The target was a VOC family protein from Mycobacteriaceae: MPPLTVLELYVSDLERSRRFYTCLGLTFTREQYGDRPVHYATLVDGDIILRLLPAGEGPPTRTRLGFALTSPGAVAETVGATRYSVKDRRGMLLTALDPDGNVVELTSLTDFERDFGRSASPDA

The starting nanobody, numbered sequentially along its chain, was: QVQLVETGGGLVQPGGSLKLSCAASGSSFTFSIMGWYRQAPGKQRELVATMTSLGVIDSEDSVKGRFTISRDNAKNTVYLQMNSLKPEDTAVYYCNAFRLGRTIEDYWGQGTQVTVSS

Folding the sequences together gives this model.
């Protein structure tokens, strides 16, 4: 099964987006390849490269992301997340908006593993 | 209404130390992230270090091991301890405070000069 290795978000304000995702516990390295724009990159859970790239004149990425966190409640407070009761899922769902309006779901690691079964993370 | 007041800048010899402080007034909430950026003449403003309200630190490689960021969430105050200062650290240092929510609130101080010279 091929793993996902890279996810890129095109963002309207690079530094604002870096600060949002840092509040989730990620830390970024500044990168630049040749004459291309400066971007930020981080390694999520040791396996996936998350890149933040400037959208320029184009539209920013529109998507939904989920993060399983040790302390999702404290992170939710930091990023101004809201709580929903979601009947067709795990009951309560915490969501925040990133600076471009992408929905970011926050769950605990315990709830994520219970609800989705065995995520392969024992050696990750 | 929110005002950031930086203190602690000045002139120091290479190898010396300074401690910067920045207090945010006019706010009853804890900022999501506070930190320090710097700008040398003719250069773009660059990250020095930021710290989230939960203690996650992001800092530029060139200052790691020499600069230590800390904050007091109850006082809305962020500090930067700068050790082993080098001439290339000479810049105006700006405090930043950032709040996330339905709206983004992004505040900057006026800056404090740090000069490292013999």
């Amino acid at each position: 099964m091929p793993p996902l290795t890279v996810l890129e978000l095109y963002v309207s304000d690079l530094e604002r987006s870096r600060r949002f995702y840092t509040c989730l516990g990620l830390t970024f390295t500044r990168e630049q390849y040749g004459d291309r724009p400066v971007h930020y990159a981080t390694l999520v859970d040791g396996d996936i490269i998350l890149r933040l790239l400037p959208a320029g004149e184009g539209p920013p990425t529109r998507t939904r992301l989920g993060f399983a966190l040790t302390s999702p409640g404290a992170v939710a407070e930091t990023v101004g997340a809201t709580r929903y009761s979601v009947k067709d899922r795990r009951g309560m769902l915490l969501t925040a908006l990133d600076p471009d309006g992408n929905v970011v779901e926050l769950t605990s690691l315990t709830d994520f593993e219970r609800d989705f079964g065995r995520s392969a993370s024992p050696d990750a | 209404q929110v005002q950031l007041v930086e203190t602690g800048g000045g002139l120091v010899q290479p190898g010396g130390s300074l401690k910067l402080s920045c207090a945010a007034s006019g706010s009853s909430f804890t900022f999501s992230i506070m930190g320090w950026y710097r700008q040398a003449p003719g250069k773009q403003r660059e990250l020095v270090a930021t710290m989230t309200s939960l203690g996650v630190i992001d800092s530029e490689d060139s200052v790691k091991g020499r600069f230590t960021i800390s904050r007091d969430n109850a006082k809305n105050t962020v500090y930067l301890q700068m050790n082993s200062l080098k001439p290339e650290d000479t810049a105006v240092y700006y405090c930043n405070a950032f709040r996330l929510g339905r709206t983004i609130e992004d505040y900057w101080g006026q800056g404090t000069q740090v000069t490292v010279s013999s």

All structures and binding outcomes here were computed, and none was measured in an assay.

With G101M applied in round 1, predicted binding was reduced. The CDR3 glycine had only grazed target V79 and G80, and methionine found no lasting contact, so the longer side chain apparently had nothing to offer there. Glycine stayed.

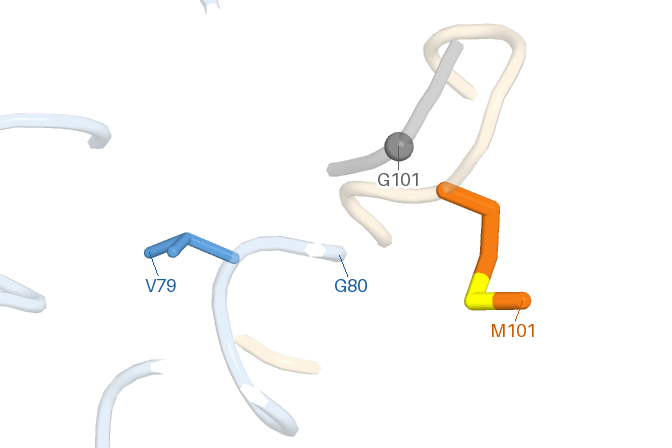
G101M beside target V79 and G80, with the old side chain gray, the new one orange and target residues blue. Each close-up shows one of several predicted models, with close polar atoms joined by dashes; the text goes by what most predictions agree on, which may be fewer bonds.

In round 2, modelled engagement by the L54F variant waned sharply. The CDR2 leucine had rested against target A74 and V75, whereas the variant could not be placed reliably. This helical patch may not accommodate a rigid aromatic ring, and leucine was retained.

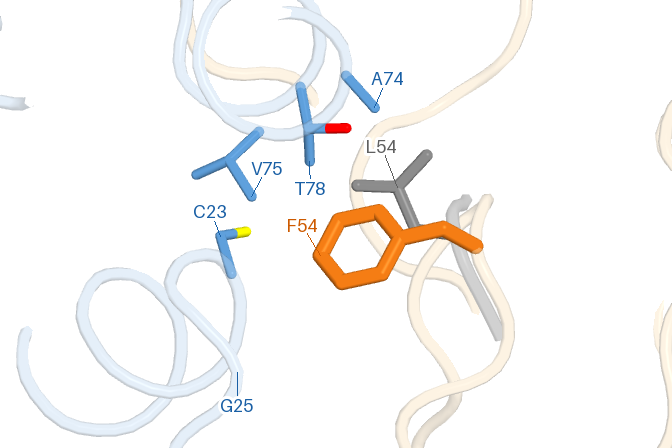
L54F with target C23, G25, A74, V75 and T78.

Incorporating T52I in round 3 greatly reduced predicted affinity. The CDR2 threonine had packed against target T22 and C23, and isoleucine left the binding mode uncertain. Both are beta-branched, so the extra bulk or the missing hydroxyl was the likely cost. Threonine stayed.

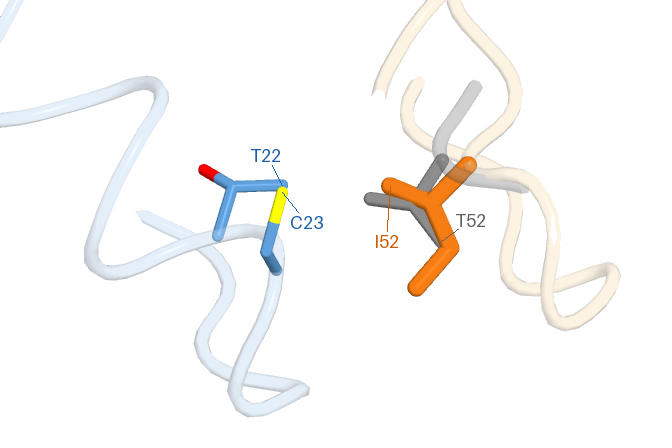
T52I with target T22 and C23.

Round 4 tried L54H/D106K, and computed affinity worsened greatly. No dependable pose replaced the one in which binder L54 met target A74 and V75, and D106 in CDR3 formed salt bridges with target R16 and R19. Lysine would plausibly repel those arginines, but neither substitution was tested alone. Both were dropped.

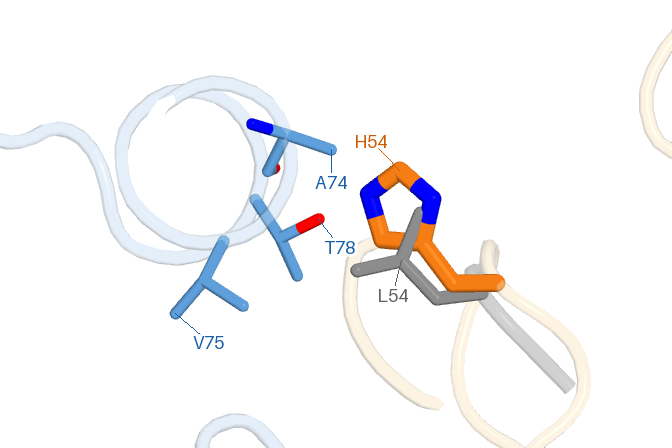
L54H overlaid on the earlier design's pose, with target A74, V75 and T78.

With D58S applied in round 5, predicted binding was enhanced. The CDR2 aspartate had made a salt bridge with target R18 and a hydrogen bond to the backbone of target F28. Serine made only a hydrogen bond to that arginine, which also lost its packing against framework L47. These contacts did not explain the gain, but the variant became the best design so far.

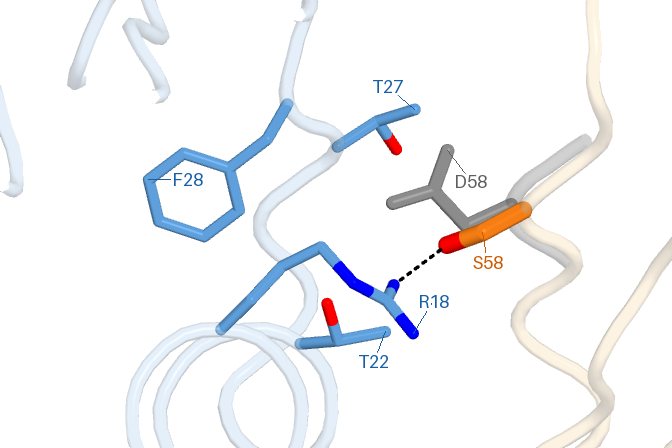
D58S with target R18, T22, T27 and F28.

Modelled engagement by the I33P variant fell steeply in round 6. The CDR1 isoleucine had lain against target R19 and C23, and proline gave no trustworthy complex. Proline shortens the hydrophobic reach and constrains the backbone, either of which could have mattered. It was not kept.

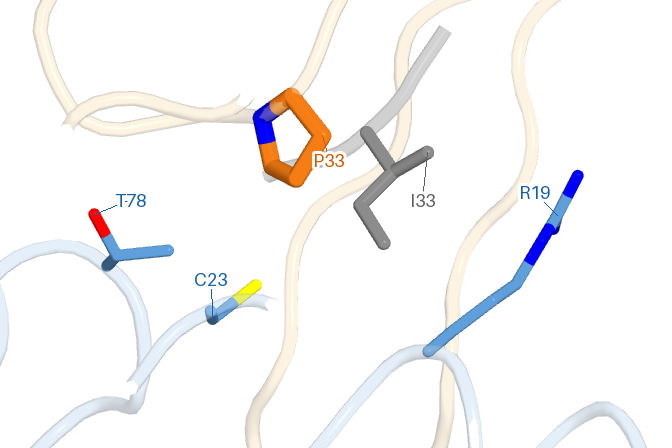
I33P with target R19, C23 and T78.

Incorporating F98Y/D106Y in round 7 cut predicted affinity severely. In CDR3, F98 had packed against target R16 and R19 while D106 paired with their charges. The variant, which added a hydroxyl to the ring and removed the negative charge, had no well-defined pose and was discarded.

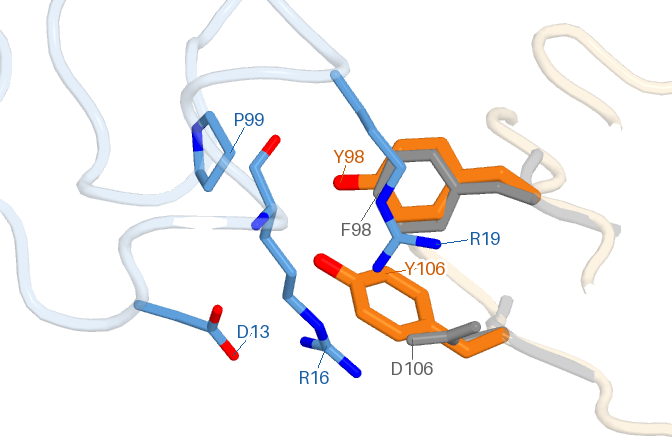
F98Y/D106Y overlaid on the earlier design's pose, with target D13, R16, R19 and P99.

Round 8 tried F98Y/D106W, and computed affinity was again far worse. The packing and salt bridges at target R16 and R19 gave way to an uncertain complex, and the pair was dropped. Because F98Y never appeared alone, its own effect remained unknown.

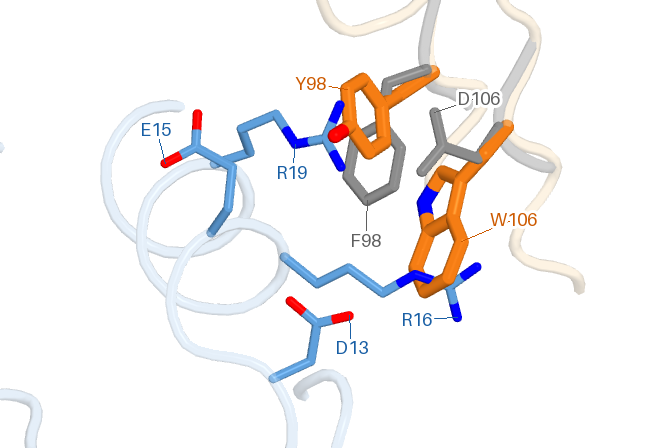
F98Y/D106W overlaid on the earlier design's pose, with target D13, E15, R16 and R19.

With D106Y applied alone in round 9, predicted binding was greatly reduced. The nanobody could not be positioned with confidence, so this substitution was sufficient for a loss like that in round 7. Aromatic rings can stack on arginine, but tyrosine apparently could not replace the salt bridges to target R16 and R19. Aspartate stayed.

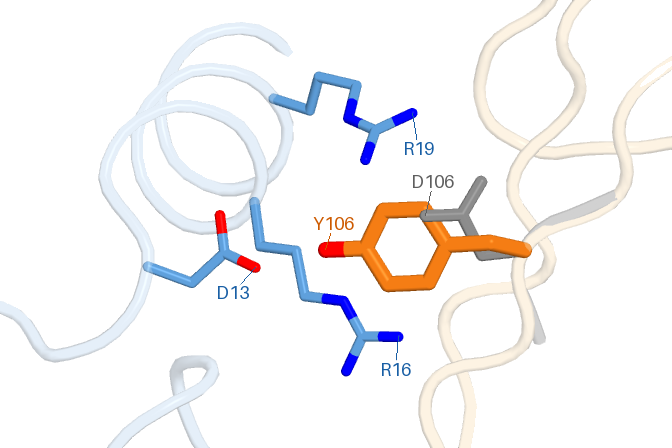
D106Y overlaid on the earlier design's pose, with target D13, R16 and R19.

In round 10, modelled engagement by the G101F variant waned. Where glycine had brushed target V79 and G80, phenylalanine brushed only the latter, although binder L100 gained a backbone hydrogen bond with target G80. Together with G101M, this suggested that the loop benefited from glycine's small size or flexibility, and glycine was kept.

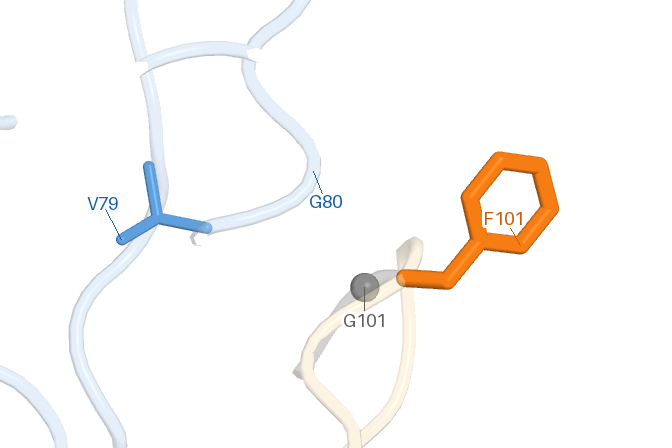
G101F with target V79 and G80.

Incorporating D106W in round 11 lowered predicted affinity drastically. Without the carboxylate that had paired with target R16 and R19, no reliable pose emerged. Tryptophan was rejected like tyrosine, probably reflecting lost charge, excess bulk or both.

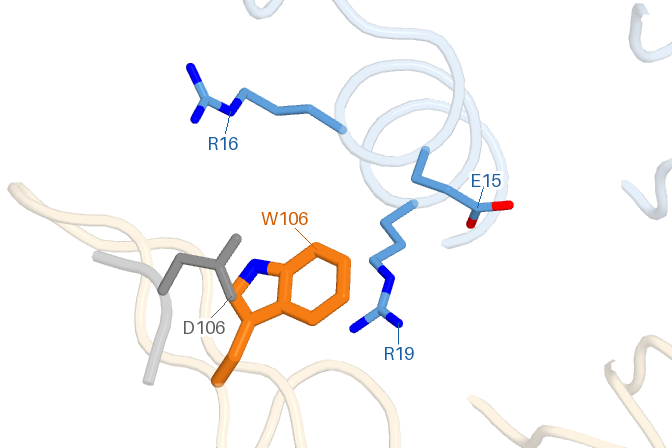
D106W with target E15, R16 and R19.

Round 12 tried F98E/D106Y, and computed affinity worsened sharply. The pair removed both the ring and the aspartate that had met target R16 and R19, leaving the complex unresolved. An acid at binder position 98 thus did not rescue D106Y, and D58S remained the best design so far.

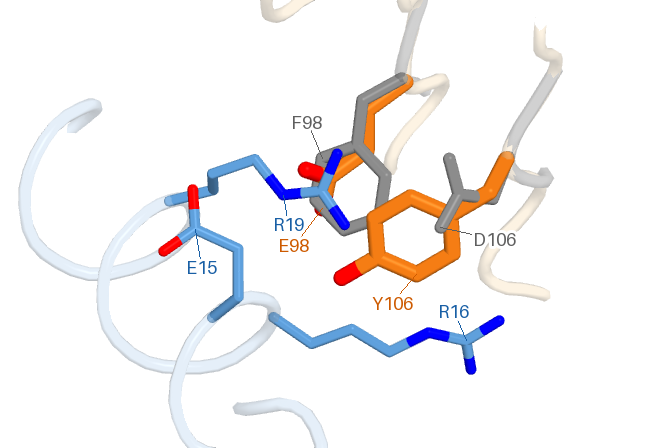
F98E/D106Y overlaid on the earlier design's pose, with target E15, R16 and R19.

With I33L/S58D applied in round 13, predicted binding was enhanced. Leucine kept isoleucine's packing against target R19 and C23 and also reached T22. The restored aspartate turned serine's hydrogen bond with target R18 into a salt bridge, hydrogen-bonded to target T22 and the F28 backbone, and touched target T27. Elsewhere, binder S32 and L47 gained packing against target T78 and R18 respectively, binder V56 left target T22, and framework Y37 replaced binder N96 as a hydrogen-bond partner of target R19.

This became the best design so far. It differed from the start only by I33L, which suggested that leucine suited this helix face better than isoleucine, though leucine was never tried alongside binder S58.

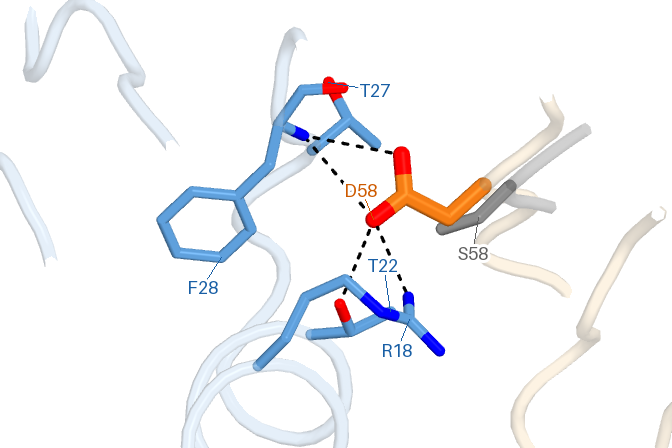
S58D with target R18, T22, T27 and F28.

Modelled engagement by the S32D/D106H variant dropped steeply in round 14. S32 in CDR1 had touched target T78 and hydrogen-bonded to its backbone, while binder D106 had paired with target R16 and R19. The variant had no convincing pose and was discarded. Earlier rounds made the lost salt bridges a likely cause, but S32D may have contributed.

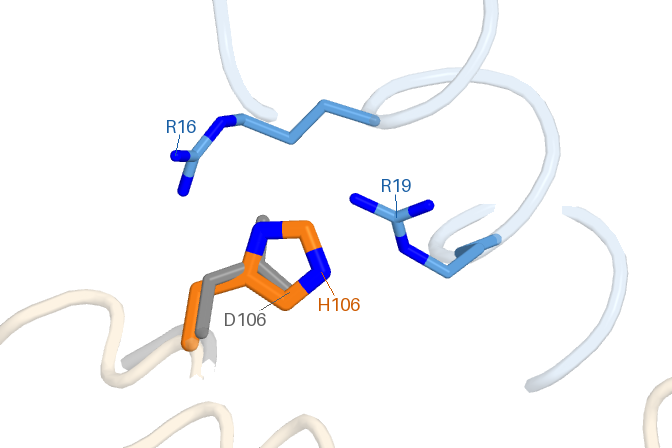
D106H overlaid on the earlier design's pose, with target R16 and R19.

Incorporating N96L in round 15 boosted predicted affinity. The CDR3 asparagine had by then only a glancing contact with target R19, whereas leucine packed against it. Binder I104 gained a backbone hydrogen bond to target R16, and target T22 exchanged its contact with binder L33 for one with V56. Replacing an underused amide with a nonpolar group plausibly suited the arginine's aliphatic stem. This became the best design so far.

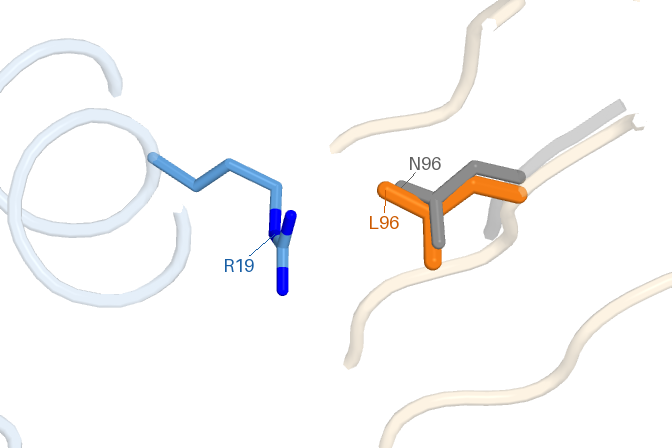
N96L with target R19.

Round 16 tried V56T, and computed affinity was roughly maintained. Threonine lay against target T22 and G25 just as the CDR2 valine had, suggesting that their shared shape mattered more than polarity. With no clear gain, valine stayed.

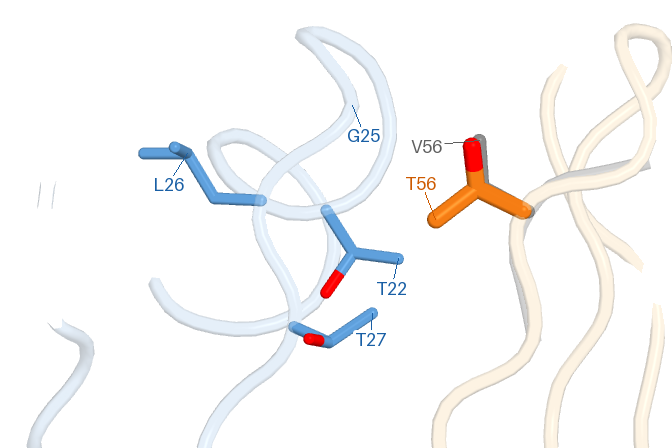
V56T with target T22, G25, L26 and T27.

With L100I applied in round 17, predicted binding was about the same. Both isomers covered the hydrophobic patch of target F20, C23 and V79 from CDR3. Binder L33 and F98 gained some packing while S32 and V56 lost some, perhaps balancing out. Leucine was retained.

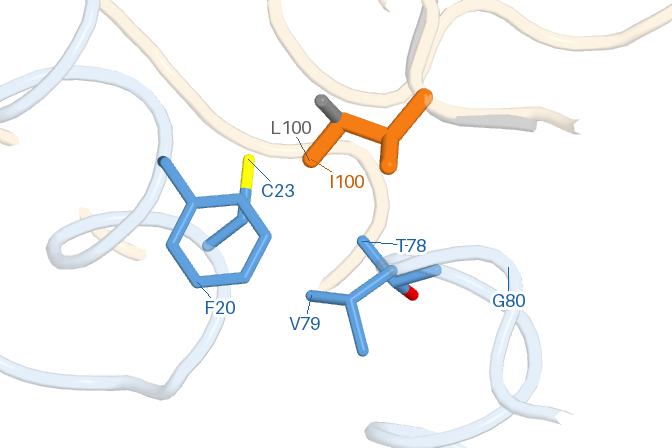
L100I with target F20, C23, T78, V79 and G80.

In round 18, modelled engagement by the L100F variant waned. Phenylalanine kept leucine's contacts with target F20, C23 and V79 and added R19, but binder I104 lost its backbone hydrogen bond to target R16. The larger ring may have shifted the loop, and it was not kept.

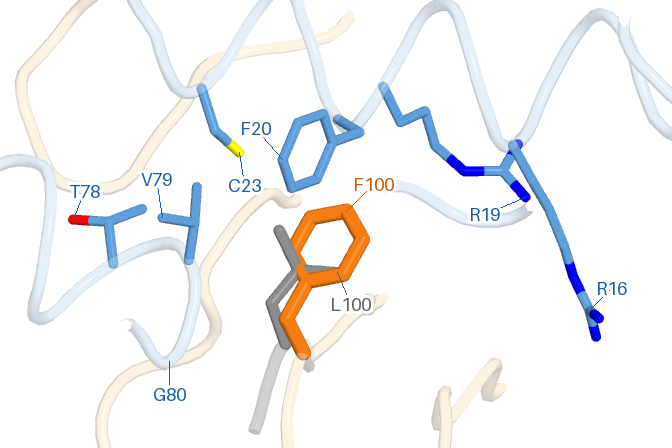
L100F with target R16, R19, F20, C23, T78, V79 and G80.

The best design overall carried I33L/N96L, had a confidently modelled interface and was predicted to bind far better than the start: QVQLVETGGGLVQPGGSLKLSCAASGSSFTFSLMGWYRQAPGKQRELVATMTSLGVIDSEDSVKGRFTISRDNAKNTVYLQMNSLKPEDTAVYYCLAFRLGRTIEDYWGQGTQVTVSS

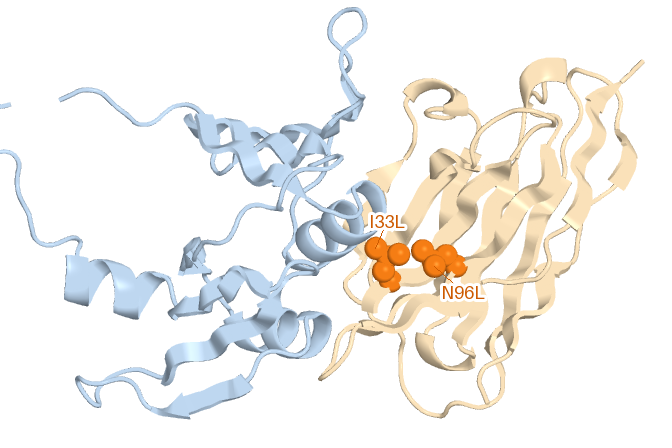
The final complex, with the target pale blue, the binder pale orange and the I33L/N96L side chains as orange spheres.

The predictions favored a binder that met the target's helical arginines with both charge and nonpolar packing. The clearest preference was for aspartate at binder position 106, opposite target R16 and R19, since every variant that replaced it fared far worse. Binder D58 paired with target R18 but was more negotiable, as serine did better in the starting background. Leucines were favored at binder positions 33 and 96, joining binder F98 around target R19. Hydrogen bonds from binder Y37 and T50 to that helix, and from binder S32 and S53 to target T78, supported the modelled interface but were not tested individually.

On the neighboring uncharged surface, the predictions favored modest side chains in the binder: threonine at 52, leucine at 54, valine or threonine at 56, and leucine or isoleucine at 100, with glycine at 101. They argued against phenylalanine at 54, 100 or 101, methionine at 101, isoleucine at 52, proline at 33, and giving up the negative charge at 106.